# Mutating a minibinder against NrdR

The target is the transcriptional repressor NrdR from Bacilli.

Target sequence: MEQTPLLVIKKNGTREEFNREKILKGVIRAAEKRPVTMEQMTGLVDDVERQLRQTGDNEVSSKDIGEAVMTRLSGIDDVAYIRFASVYRQFKDMNVFMKELQEMMARGNHHPDGPAPAPKQEKGKKK

Starting binder: MKISRRELEEFLKRLKRIQEKYEKNPEAFKEFVDELKSFADDMGKYYELWRKFRRNLDDLEKNKPEKLKKVLELFIFFFEHLLE

Modelled complex:
């Protein structure tokens, strides 16, 4: 209530209020059975809202919302990312989905084959 | 050429049965993979990229069997999405 409501401009030019619950529901569905906590999901939605409000505009496009969510999901869980993207980019094209899935299979195999040479080893924590 | 809604529903039911069988009996891994290969062959009648995926299944089975469950979850989600 302190700041003005954030309005979402749909493709048809109509406006509706930004709906956290709608976005969160989509993220929860995308992350079903994934190792993503409710805290991560609610924090993601909070961060998205904060980012959108920082533009200084009280109006955003629905596309901007979806892209902001997808950007953050791609850093959390690749399966949740693909699930969310299929809904928000409205791709109901089997070939587009299969292409995304093949890219995820190639990326999700993060090589190196052995343990990554992490900058901070757990053994090093002994100090 | 185009897959019908009815065919999509039947494919989705088939995917769910494959998932359920594997969850009940993970030791039947080869049967699970064979069913997934047959599914991919049938989808390949409609979509070229499914034939490519079918060829990749041999590699997944051999080298990355843990990813097959993720892939099945994604298929079920996407077929449900198509039917909404």

Nothing here is measured in a lab: structures and outcomes alike are computed predictions.

## F77Y

Compared with the starting design, our first running best, F77Y produces looser predicted binding and is dropped. Binder F77, on helix 4, rests against target R83. Tyrosine adds only a hydroxyl, which may be hard to accommodate there, but the variant has no reliable pose to inspect.

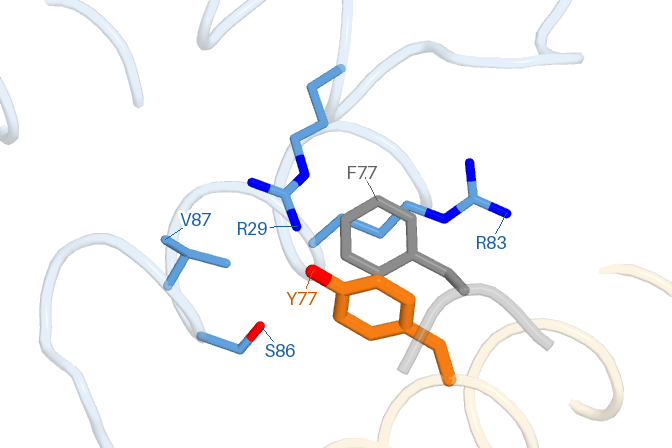
F77Y near target R29, R83, S86 and V87, with the old side chain gray, the new one orange and target residues blue. The close-ups each come from a single predicted structure, whose polar contacts are dashed; a bond that most other predictions lack is treated as absent in the text.

## K52L/F78L

Relative to the running best, K52L/F78L seems to disfavor the modelled complex, so neither mutation stays. Binder K52, on helix 3, only grazes target Q102, whereas F78, on helix 4, lies against target S86, K92, D93, M94 and F97. That makes F78L the likelier cause, though this pair cannot show it and its pose is uncertain.

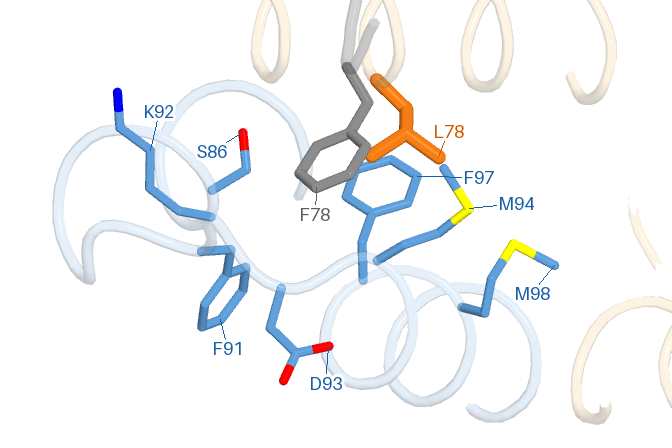
F78L beside target S86, K92, D93, M94 and F97.

## F77Q

Placed in the running best, F77Q shifts predicted binding unfavorably and is discarded. The new contacts cannot be placed with confidence. Flexible, polar glutamine is plausibly a poor substitute for a flat, nonpolar ring against target R83.

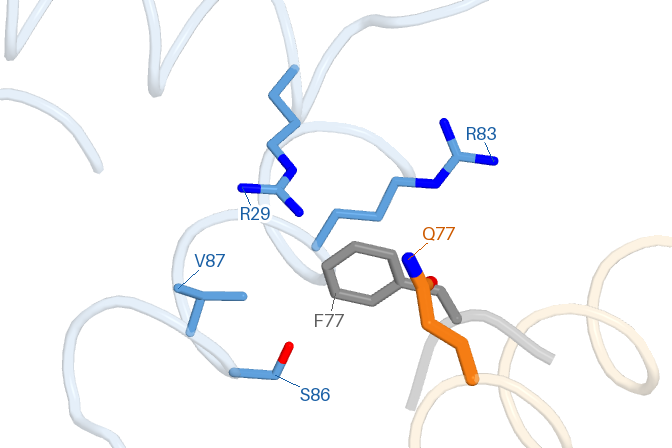
F77Q near target R83, S86 and V87.

## F78L

The computed effect of F78L alone is unfavorable for binding, so F78 stays. Again no trustworthy pose emerges, and K52L is evidently not needed for a loss. Leucine is hydrophobic but probably too small to replace a ring spanning target S86, M94 and F97.

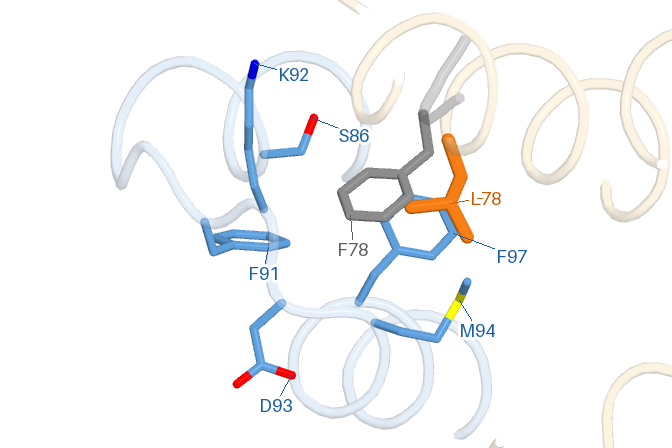
F78L among target S86, F91, K92, M94 and F97.

## Y47E/W50F

In this model, Y47E/W50F appears to leave the binder better at binding the target, and it becomes the running best. Binder position 47, in a loop, still touches target M94, and position 50, on helix 3, still meets M94 and M98. Elsewhere, binder K67 gains a hydrogen bond to the backbone of target M104. The smaller ring may let the helices settle differently, but neither mutation can be credited separately.

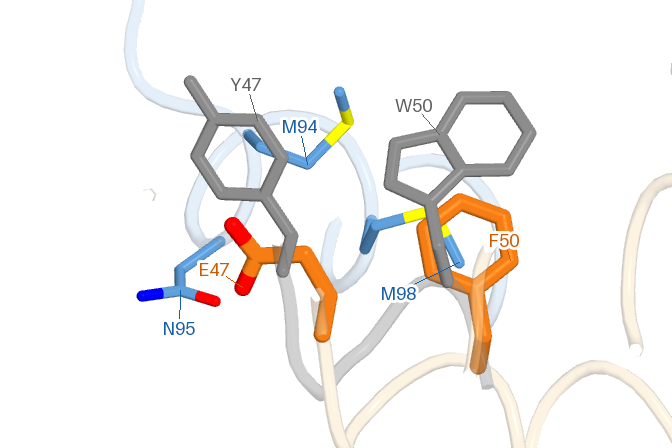
Y47E/W50F beside target M94, N95 and M98.

## L74G

After L74G, the predicted affinity is much lower, and the variant is set aside. Binder L74, on helix 4, fits against a hydrophobic patch of target V79, I82, F97 and L101. The variant has no dependable pose, but glycine presumably leaves this patch unfilled and may also loosen the helix.

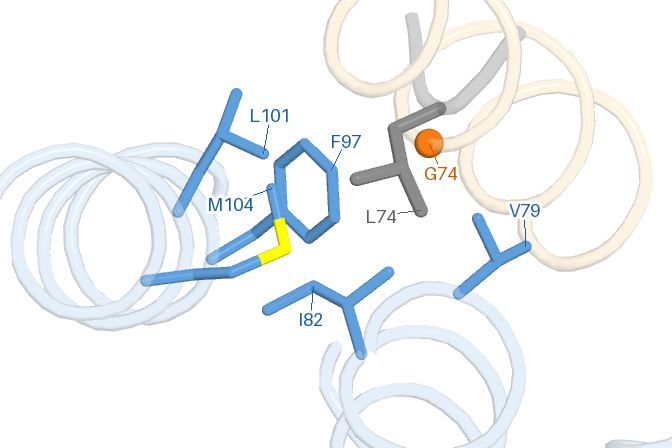
L74G facing target V79, I82, F97 and L101.

## F78Y

Compared with the running best, F78Y produces tighter predicted binding and is carried forward. The ring keeps its contacts with target F91, M94 and F97, gives up K92 and D93, and now hydrogen-bonds to the F91 backbone. Binder M43 gains contact with target M94, and binder F77 with target R29 and V87, while binder H81 leaves target K92. Tyrosine probably works here because it preserves the aromatic bulk and finds a polar partner.

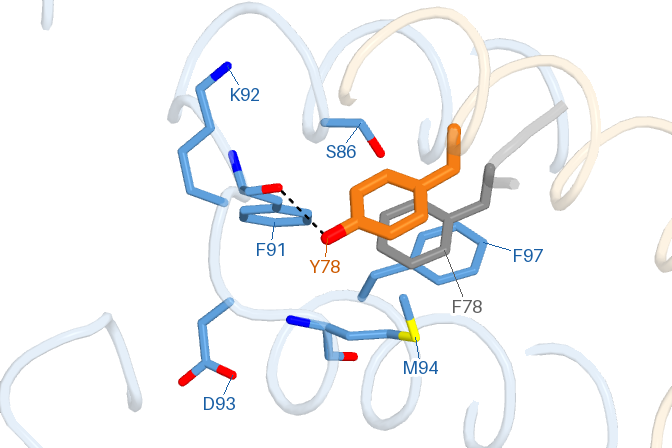
F78Y among target F91, K92, D93, M94 and F97.

## F50M/F53R

Relative to the running best, F50M/F53R seems to strongly disfavor the modelled complex and is dropped. Binder M50 retains the contacts with target M94 and M98. Binder F53, on helix 3, covers target M98, L101 and M105, while arginine keeps only M98 and hydrogen-bonds to N95. Binder N56 also gains a hydrogen bond, to target Q102. The polar gains probably cannot repay the lost hydrophobic packing, though F50M may contribute too.

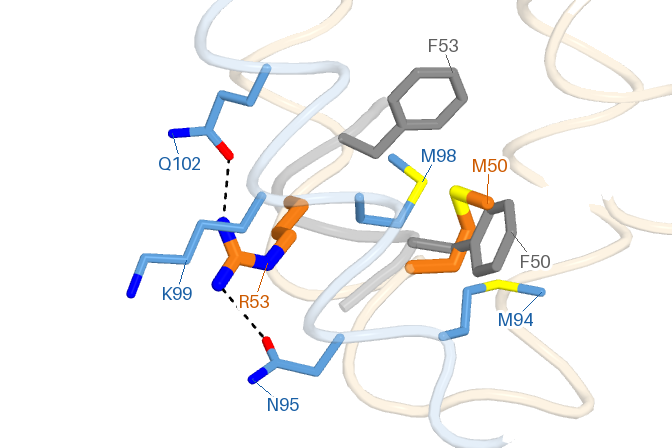
F50M/F53R near target M94, N95, M98 and Q102, with the old binder laid onto the new pose.

## L49I/H81L

Placed in the running best, L49I/H81L shifts predicted binding favorably, and both mutations are kept. On binder helix 3, I49 adds target M98 to an existing contact with N95. On helix 4, H81 touches target V87 and hydrogen-bonds to the S86 backbone, whereas leucine simply packs against both. Binder F53 and N56 gain hydrogen bonds to target Q102, although binder E73 loses a salt bridge to target R83 and F77 loses contact with R29. Better nonpolar fit is a plausible reason, but the mutations' shares are unknown.

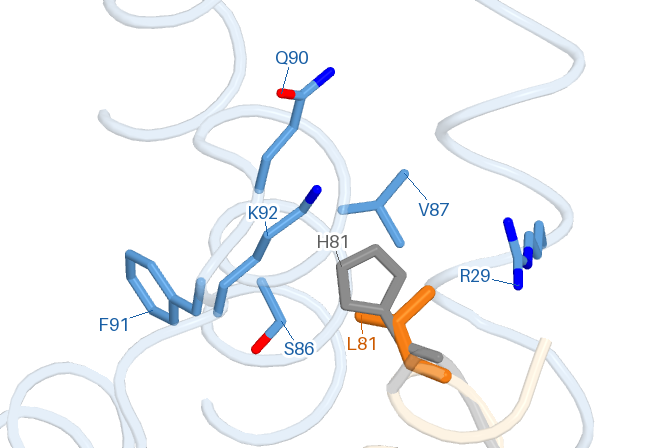
H81L beside target S86 and V87.

## N56D/E66A

The computed effect of N56D/E66A is roughly neutral for binding, so the running best is unchanged. At binder position 56, on helix 3, aspartate preserves the hydrogen bond to target Q102. Binder E66, on helix 4, only brushes target N109, so alanine has little to lose. Binder F53 loses its Q102 contacts at no evident net cost.

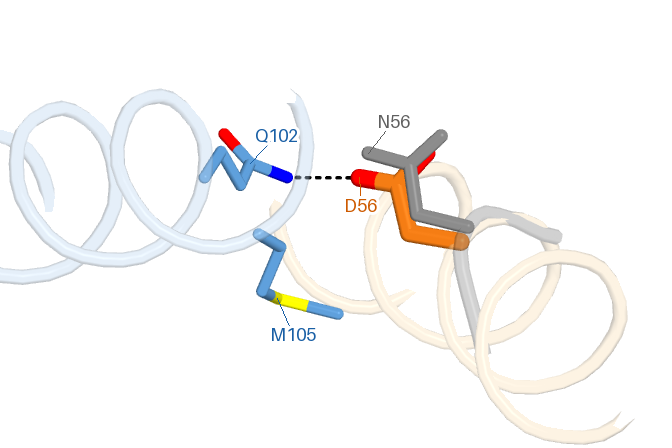
N56D near target Q102 and M105.

## M43L/F53I

In this model, M43L/F53I appears to leave the binder worse at binding the target, and it is not kept. Binder M43, on helix 2, reaches target M94, but leucine makes no lasting contact. Binder I53 keeps target M98 and loses L101, Q102 and M105, and binder F79 also parts from M94. Both replacements are hydrophobic, so reach and shape are the likely problem, at either position or both.

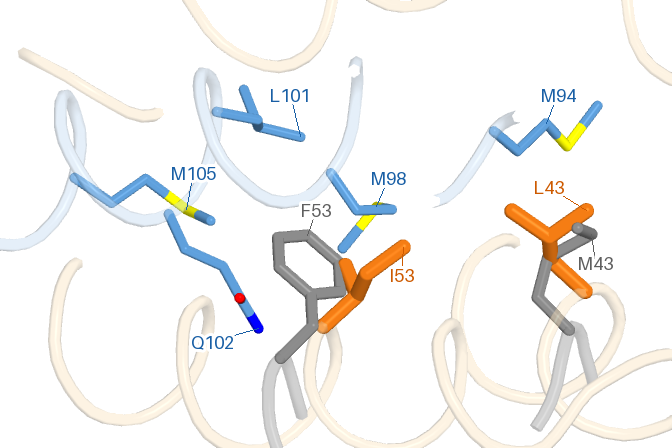
M43L/F53I near target M94, M98, L101, Q102 and M105.

## L74S/L82F

After L74S/L82F, the predicted affinity is much lower, and the pair is discarded. Binder S74 retains target F97 but loses V79, I82 and L101, and binder F53 slips off target L101 and Q102. Binder position 82, late in helix 4, is marginal to the interface with either side chain. Together with L74G, this suggests that position 74 needs nonpolar bulk, although L82F is untested alone.

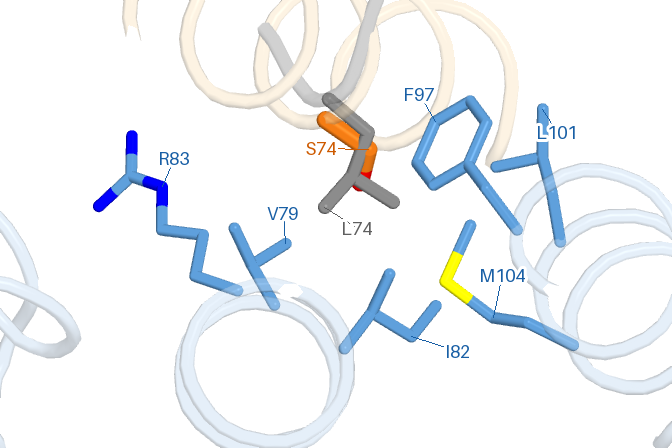
L74S facing target V79, I82, F97 and L101.

## E73T/F77R

Compared with the running best, E73T/F77R produces far looser predicted binding and is dropped. Binder E73, on helix 4, forms a salt bridge with target R34, while threonine merely skims V79. Binder R77 trades the ring's contacts with target R83 and V87 for V79, and binder F53 loses target L101 and Q102. Removing an acid and adding a base near target arginines is probably costly, though the two effects cannot be separated.

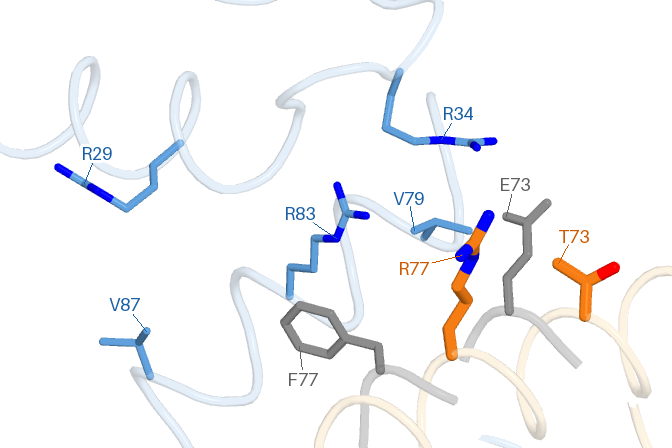
E73T/F77R near target R34, V79, R83 and V87.

## F75Y/F77T

Relative to the running best, F75Y/F77T seems to strongly disfavor the modelled complex, and neither mutation stays. On binder helix 4, Y75 keeps the contacts with target F97, M98 and L101, but T77 leaves R83 and V87 for V79. Binder M43, F50 and F53 lose target M94, M98 and L101, respectively, despite some gains elsewhere. The earlier substitutions at 77 make F77T suspect, but a hydroxyl in the nonpolar setting of 75 could also hurt.

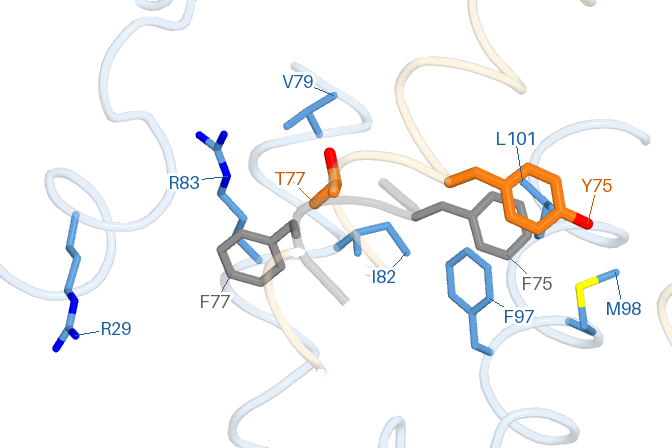
F75Y/F77T near target V79, R83, F97, M98 and L101.

## F75A

Placed in the running best, F75A shifts predicted binding very unfavorably and is set aside. Where binder F75 lies against target F97, M98 and L101, alanine scarcely reaches F97. Binder F53 and N56 also lose their hydrogen bonds to target Q102. A salt bridge from binder E73 to target R83 returns, but apparently cannot offset a gap in the hydrophobic center.

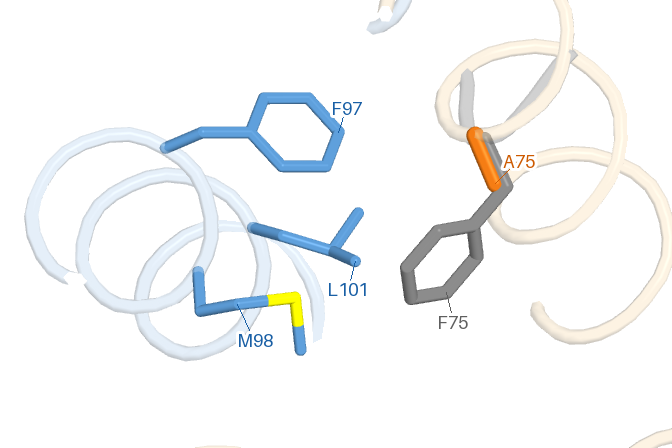
F75A facing target F97, M98 and L101.

## Y78D

The computed effect of Y78D is strongly unfavorable for binding, so Y78 stays. The variant yields no credible pose. Short, charged aspartate probably cannot cover target F91, M94 and F97 as the ring does, and would be costly to bury among them.

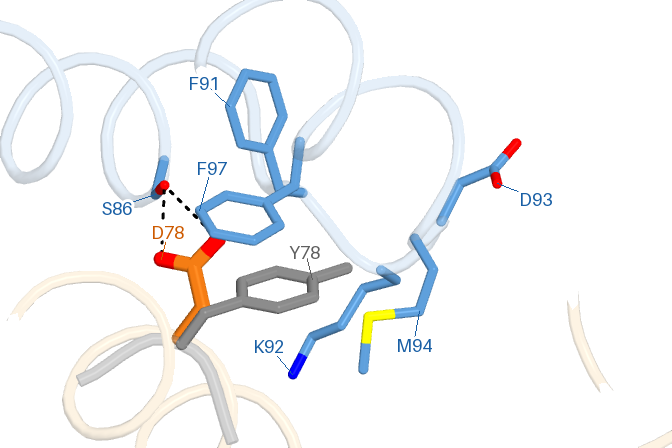
Y78D among target F91, M94 and F97.

## The overall best design

The best design carries Y47E/L49I/W50F/F78Y/H81L. It is predicted to bind far better than the starting design, with a confidently modelled interface.

Final binder: MKISRRELEEFLKRLKRIQEKYEKNPEAFKEFVDELKSFADDMGKYEEIFRKFRRNLDDLEKNKPEKLKKVLELFIFYFELLLE

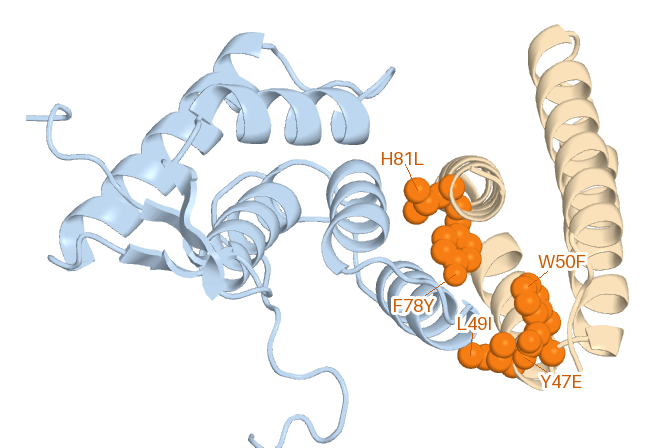
The whole final complex, with the target pale blue, the binder pale orange and side chains that differ from the start as orange spheres.

## What this target wants from a binder

The predictions favor large nonpolar side chains over the target surface formed by V79, I82, F91, M94, F97, M98, L101 and M105. Binder helix 4 supplies leucine at 74, phenylalanine at 75 and an aromatic ring at 78, preferably tyrosine, which also hydrogen-bonds to the target backbone. Binder position 77, against target R83 and V87, does best as phenylalanine, and even tyrosine fares worse.

Evidence from paired mutations also favors binder F53 across target M98, L101 and M105, supported by M43, I49, F50 and L81. Around the edge, binder K70, E73 and E84 form salt bridges with target D78, R34 and R29, respectively, though none is tested alone.

The predictions argue against shrinking the central side chains, putting charges in their place, or giving up broad hydrophobic packing for an extra hydrogen bond.